# A minibinder against holo-[acyl-carrier-protein] synthase

Target sequence: MIGIGTDIVEIERVEAVWRRHQERFERRILTPDEVRICRARTQPWRYLAKRFAAKEAIAKSMGTGIGIALSWQDIELRAAPSGAPVVHLSPRGSALARKKGGSRVLLSLSDERAYAVAFAVLLA

Starting binder sequence: HDPRAVRLGHEFLDMDLDGDPDQEAVARRMARVLAQHYRAGEFPELDESADQLEAVVERFERADAAGEDTEAVFQLAVQLADTLIFRYLVR

A model of the two together, with the target as the first chain:
Amino acid sequence: MIGIGTDIVEIERVEAVWRRHQERFERRILTPDEVRICRARTQPWRYLAKRFAAKEAIAKSMGTGIGIALSWQDIELRAAPSGAPVVHLSPRGSALARKKGGSRVLLSLSDERAYAVAFAVLLA
Amino acid sequence: HDPRAVRLGHEFLDMDLDGDPDQEAVARRMARVLAQHYRAGEFPELDESADQLEAVVERFERADAAGEDTEAVFQLAVQLADTLIFRYLVR
């Protein structure tokens, strides 16, 4: 295990930002494919909240957090056939992981009425 | 949360970030506000990445205090605001 990250976000606060900005907010956090999935949901802000927490946790596991070295767009969540989340990193994100001695990121997500929680591990 | 900072943050998020002079002014104002909150210790969760962020904040503060009005300062302001705005608005 190279690194670990966790994040928790209040869904109502994400919803408030989403209601004001809609697709503009989505596009800042989500990749194009994720936006398409998000907009198909009955509660898009909950999908967005989980992705927000997930990408924060993933970036923390890589030692940088979201910022200069790694952005929201460098991280995409995909689904395994089982439905489990799979982390995909951009070329820049993959290079950062390798520089730290990592090969892949594992992710776990959970939510309650009020909060979304993410936990990520960068594996060697 | 500071209501003025929240309103400015929403204005920033409405921008297309294409370099329009009005948008540059909004980005710089947002960056100033966020830098002040950063210096006040209002982002404790960023300790893991503090050195990289500190460098950006310091570069912006220095350029802004010097009255520099360049594309480079605008890009620093956008970078700083993009880094902190969602943590500020969502938290």

The target is holo-[acyl-carrier-protein] synthase from Gammaproteobacteria, and the binder is a 91-residue protein with four helices. The site on the target is mostly helical. It includes the nonpolar residues V9, V14, V17, F25, I29 and F52, the arginines R13, R20, R24, R27 and R28, and a loop running through I66, G67 and I68 toward W72. All structures and binding effects here are model predictions, so experiments could show something different.

Replacements always refer to the binder. Each variant is made from the best design so far and compared with it.

## The binder's helices and the target's helical face

The first variant combines V56M in helix 3 with V90D in helix 4, and its predicted binding is impaired. Neither it nor the starting design can be placed reliably on the target, so no contacts explain the effect of the longer side chain and the added charge.

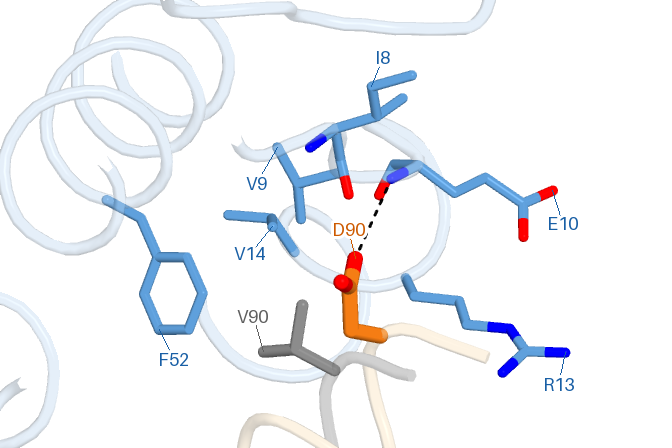
Binder V90D, with the old side chain in gray, the new one in orange, and target residues including V9, R13, V14 and F52 in blue. Here and below, any dashes link polar atoms that lie close in one sampled model; the description keeps to bonds found in a majority of the models.

Our model suggests that D14Y in helix 1, together with Q52T in helix 3, hinders recognition of the target. An acid becomes aromatic and a polar side chain shortens, but the binding arrangement remains too uncertain to interpret. The starting design stays.

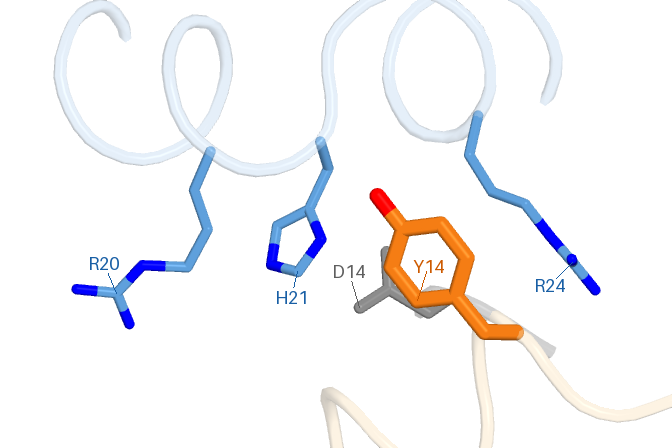
Binder D14Y with target R20, H21 and R24.

With Y38R in helix 2 and V90I in helix 4, predicted affinity rises greatly. The binder now takes a defined position, with its I90 against target V14 and F52 and a backbone hydrogen bond to target R13. Binder R38 makes no lasting contact. Isoleucine's extra carbon may fill the nonpolar patch better, but the arginine could act indirectly, so neither earns the credit alone. Both replacements are carried forward.

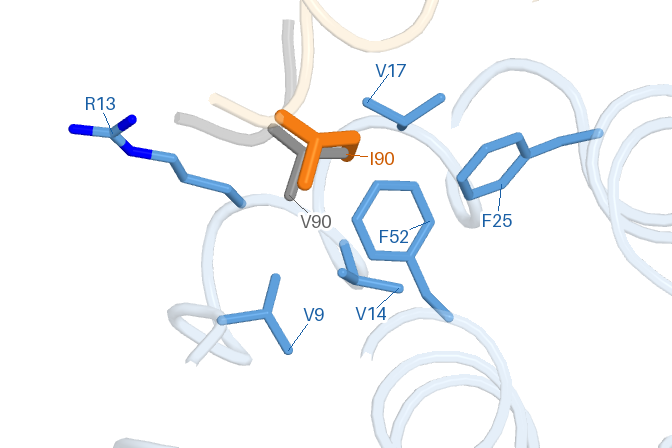
Binder V90I with target residues including R13, V14, F25 and F52.

## Helix 1 and the end of helix 4

For the D14W and I90F variant, modelled binding is severely impaired. Binder D14 hydrogen-bonds to target H21, whereas tryptophan rests against that ring and makes a backbone hydrogen bond to target R24. Binder F90 spreads onto target R13, V17 and F25, while binder L13 loses F25. Touching more residues does not guarantee a better fit: the new rings may be too bulky, or the lost hydrogen bond may matter.

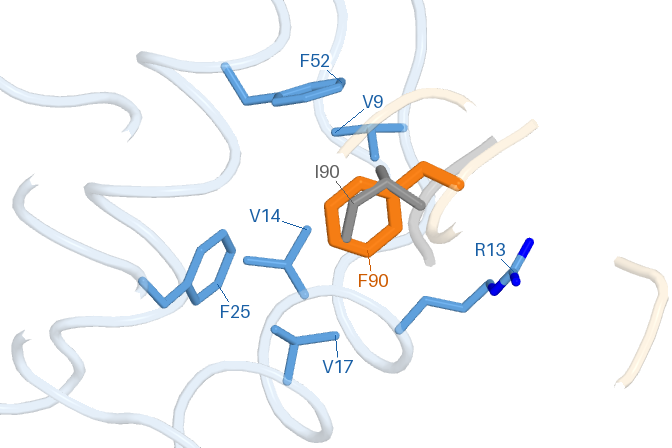
Binder I90F with target V9, R13, V14, V17, F25 and F52.

The model suggests that L13T with I90E greatly hinders recognition. In the best design so far, binder L13 lies against target H21 and F25, and binder I90 against target V14 and F52. With both made polar, the binder no longer has a dependable placement, plausibly because it gives up two hydrophobic contact points at once.

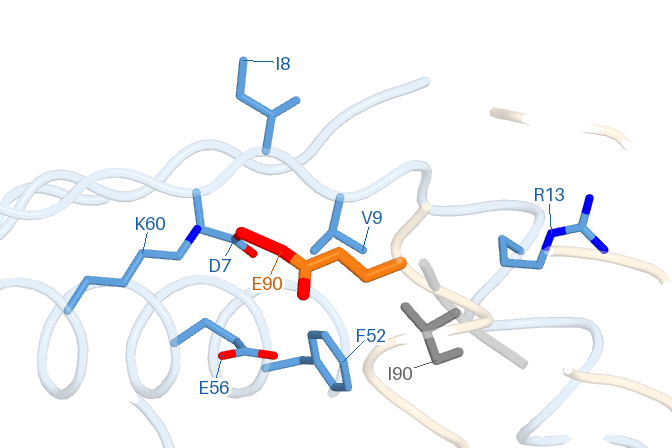
Binder I90E with target residues including V9, R13, F52, E56 and K60.

As a result of R4E in helix 1, much predicted affinity is gained. Neither side chain contacts the target steadily. Elsewhere, binder D14 gains a salt bridge with target R20, and binder Q52 settles against target I68 and hydrogen-bonds to its backbone. Binder L13, L17 and Q79 lose contacts with target F25, R28 and R92, respectively. Swapping a positive charge for a negative one may suit this arginine-rich site from a distance, or may alter how helix 1 sits. R4E is kept.

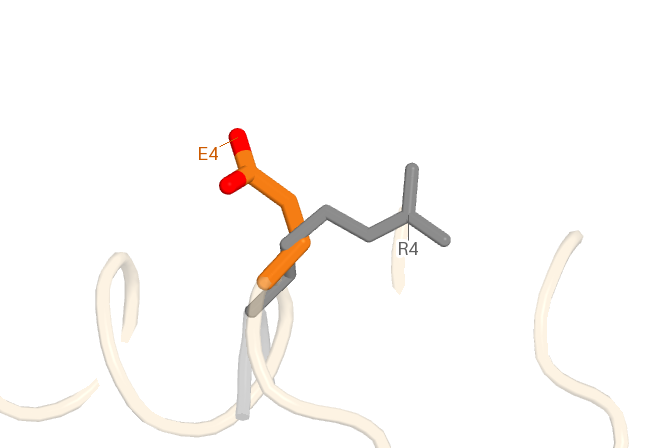
Binder R4E, with no target residue near enough to be drawn.

## Along helix 4

Binding of the F86V and I90H variant is predicted to be strongly impaired. Binder F86 spans target V17, R24, F25 and R28, while the smaller valine keeps only F25 of these and shifts toward target I29 and F52. Histidine at binder position 90 meets the same target residues that isoleucine now does: V9, V14 and F52. Lost coverage and a polar ring among nonpolar neighbours are both plausible costs.

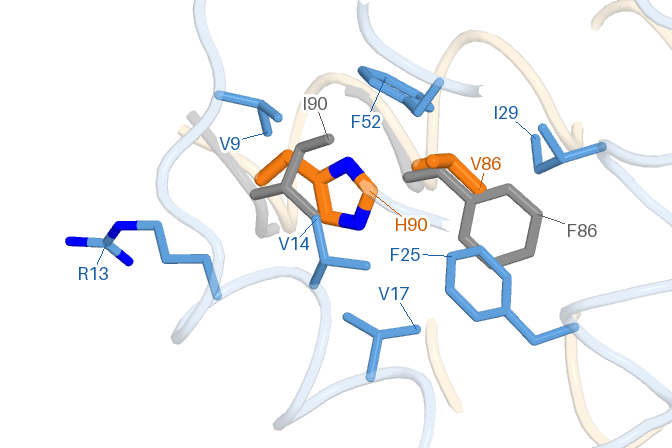
Binder I90H and F86V with target residues including V9, V14, F25, I29 and F52.

According to the model, D82R with I90M hinders recognition. Binder D82 forms salt bridges with target R24 and R28, whereas arginine brings a like charge and only grazes R28. Methionine at binder position 90 trades target V9 for V17 and F25. The hydrogen bonds from binder T83 to target W72 and from binder R87 to the backbone of target I66 also disappear. Charge reversal is a likely cause, though it is not tested alone.

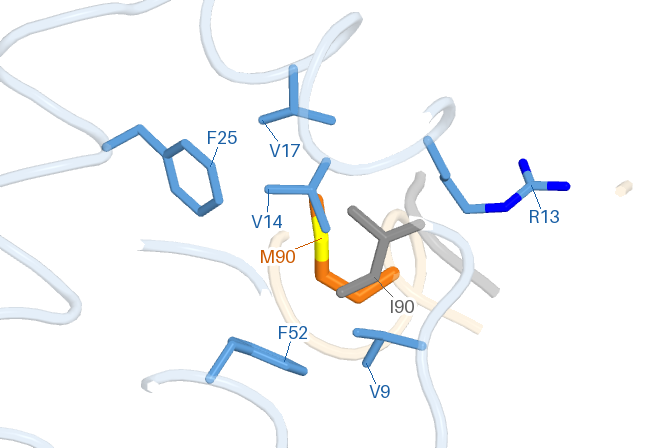
Binder I90M with target residues including V9, V14, V17, F25 and F52.

With Q79T and I90E, a great deal of computed affinity is lost. Binder position 79 moves from target R28 to S71, and glutamate at position 90 keeps target V9 but loses V14 and F52. Binder Q52 also loses its hydrogen bond. A carboxylate is costly to remove from water, which probably makes it a poor match for the nonpolar patch.

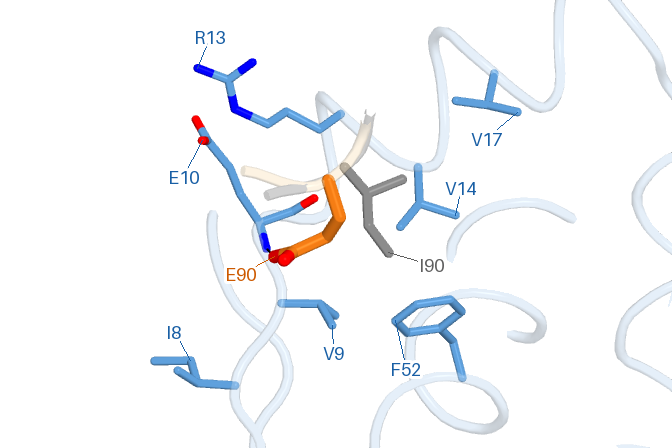
Binder I90E with target residues including V9, R13, V14 and F52.

Binding-wise, the L89F variant is predicted to be essentially unchanged. Leucine and phenylalanine both lean on target V17, and the larger ring finds no additional partner. The best design so far keeps leucine.

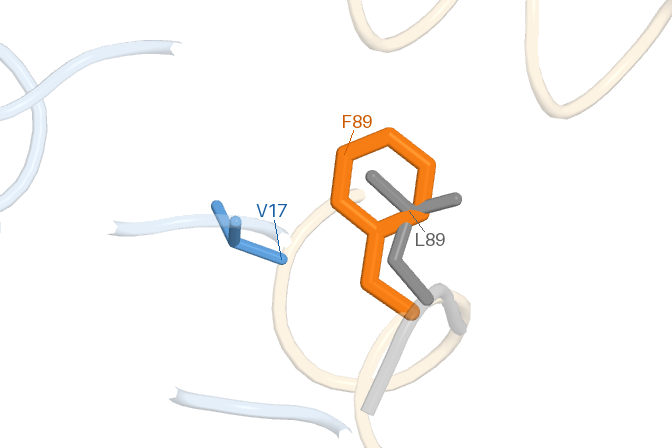
Binder L89F with target V17.

Our model suggests that Q79T alone hinders recognition. The shorter threonine again meets target S71 instead of R28. The hold on the target loop also loosens: binder Q52 and R87 lose their hydrogen bonds to its backbone, and binder V56 leaves target I68. Glutamine's reach may help keep this side of the interface aligned. The loss is smaller than when I90E accompanies it, suggesting that the glutamate carries its own cost.

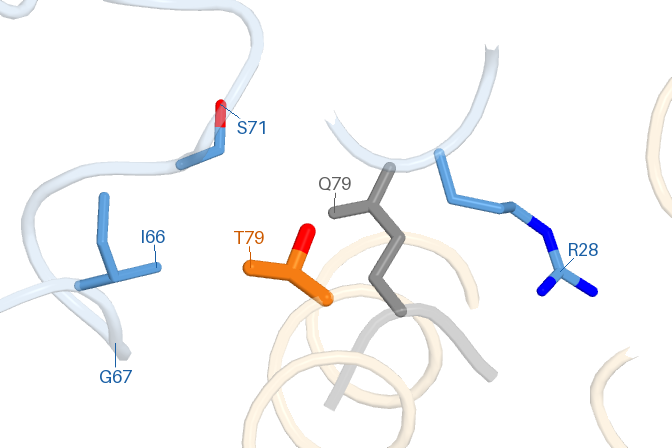
Binder Q79T with target R28, I66, G67 and S71.

## Around target F25 and the I68 loop

As a result of L13R in helix 1, predicted affinity falls. Like leucine, the arginine lies against target H21 and R24 and makes a backbone hydrogen bond to R24. However, it also puts a positive charge beside target R24, so repulsion is a reasonable explanation. Binder R91 loses a backbone hydrogen bond to target R13 as well.

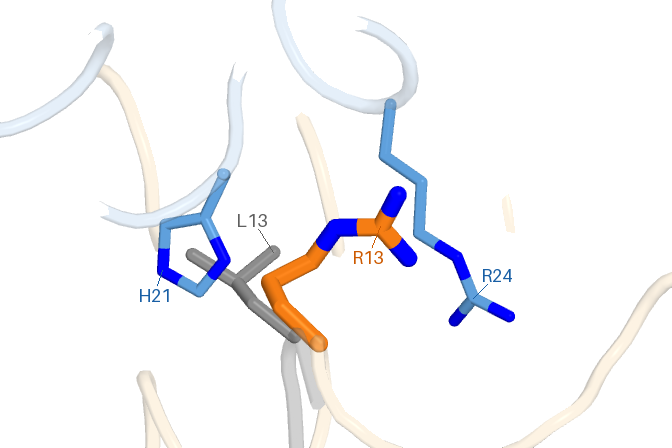
Binder L13R with target H21 and R24.

For the F86I and I90V variant, expected binding is about the same. Isoleucine at binder position 86 retains target F25 and R28 and exchanges V17 and R24 for I29 and F52. Valine at position 90 preserves the contacts with target V9, V14 and F52. Branched hydrophobic residues seem acceptable in this pairing, which also cautions against crediting the earlier gain to V90I alone. Neither replacement is kept.

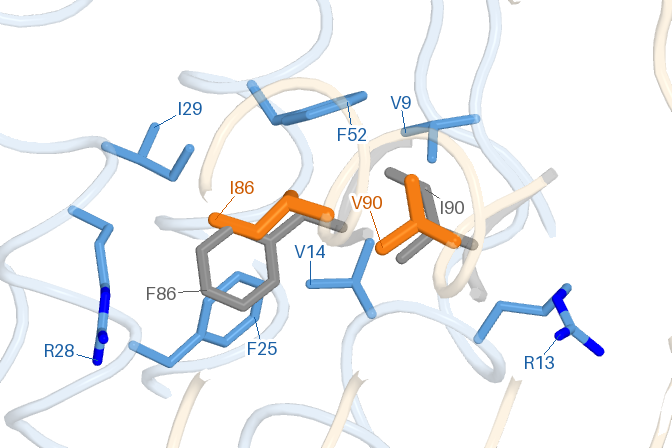
Binder I90V and F86I with target residues including V14, F25, R28, I29 and F52.

The model indicates that Q52V in helix 3 greatly hinders recognition. Valine still touches target I68, but its side chain cannot make glutamine's hydrogen bond to that residue's backbone. Binder V56 also loses contact with target I68. The amide probably helps position the loop against helix 3, a job that nonpolar contact alone does not seem to do.

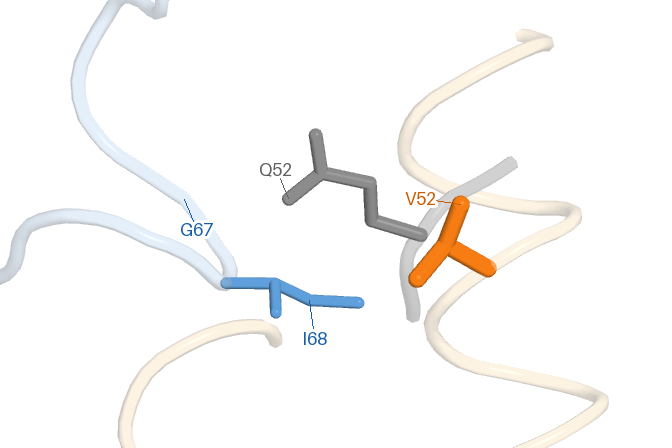
Binder Q52V with target G67 and I68.

With L13W, modelled affinity drops. Tryptophan keeps target H21 and reaches V17 and F25, but gives up both leucine's contact with target R24 and the backbone hydrogen bond to it. The large ring may push this part of helix 1 out of its preferred position.

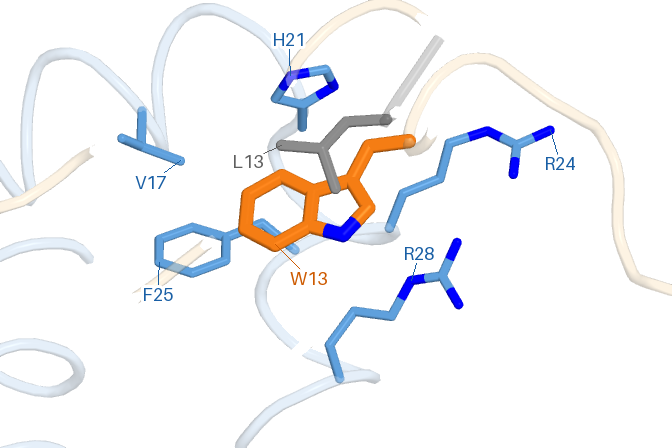
Binder L13W with target V17, H21, R24, F25 and R28.

Predicted binding of the F86Y variant is improved. Tyrosine preserves the ring's contacts with target V17, F25 and R28 and adds a hydrogen bond to the backbone of F25. Contact with target R24 goes, as does binder R91's backbone hydrogen bond to target R13. The added hydroxyl likely pays off because it finds a partner while the ring stays in place. F86Y is carried forward.

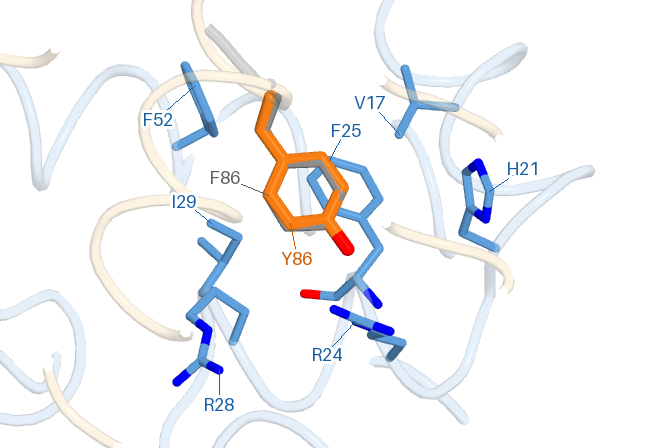
Binder F86Y with target residues including V17, R24, F25 and R28.

## Beside target R13 and I66

Our model suggests that H1D, at the binder's N-terminus, has little effect on recognition. Histidine only brushes target R13, whereas aspartate forms a salt bridge with it. An ion pair at a chain end may gain little once competition from water and lost mobility are counted. H1D is not kept.

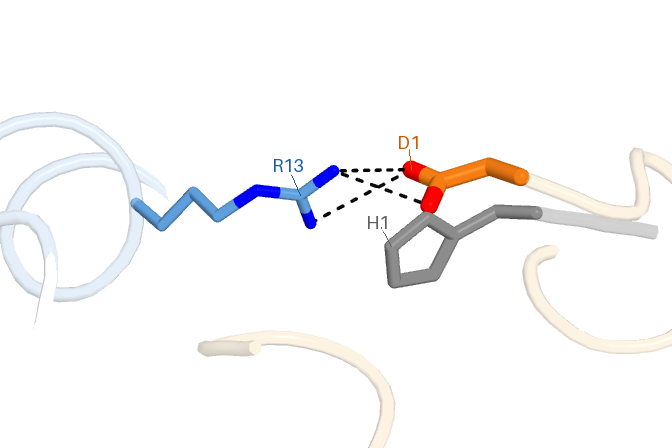
Binder H1D with target R13.

With S49L in helix 3, predicted affinity is neither appreciably gained nor lost. Serine has no persistent target contact, and leucine merely skims target I66 and G67, presumably burying too little surface to matter, although binder T83 also gains contact with target I66. Serine stays.

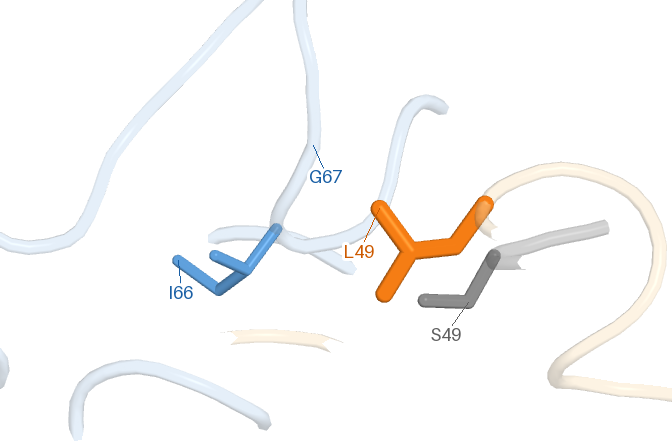
Binder S49L with target I66 and G67.

## The whole interface

The best design overall carries R4E, Y38R, F86Y and V90I. It is predicted to bind far better than the start, and its interface is modelled with confidence.

Final binder sequence: HDPEAVRLGHEFLDMDLDGDPDQEAVARRMARVLAQHRRAGEFPELDESADQLEAVVERFERADAAGEDTEAVFQLAVQLADTLIYRYLIR

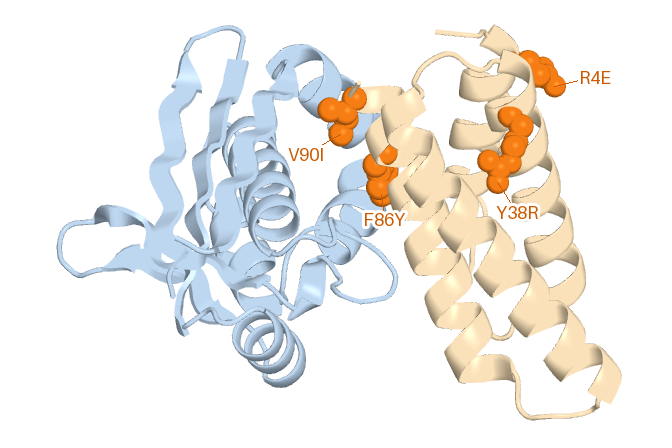
The final complex, with the target in pale blue, the binder in pale orange, and side chains that differ from the start as orange spheres.

The predictions favor a binder whose helix 4 covers the target's nonpolar patch. Binder position 90 suits a compact, branched hydrophobic residue against target V9, V14, F25 and F52. Variants with acidic, aromatic or longer side chains there fare worse, though each also carries a second replacement. Position 86 does best with tyrosine, which combines ring contacts with a hydrogen bond to the target backbone, while position 89 accepts leucine or phenylalanine.

Around that patch, the predictions favor acidic binder residues: D14 facing target R20, D82 facing target R24 and R28, and E4 further away. They also favor leucine at binder position 13 and glutamine at positions 52 and 79, with Q52 bonding to the backbone of target I68. They argue against adding positive charge near target R24 and R28, putting a bulky ring at binder position 13, or shortening either glutamine.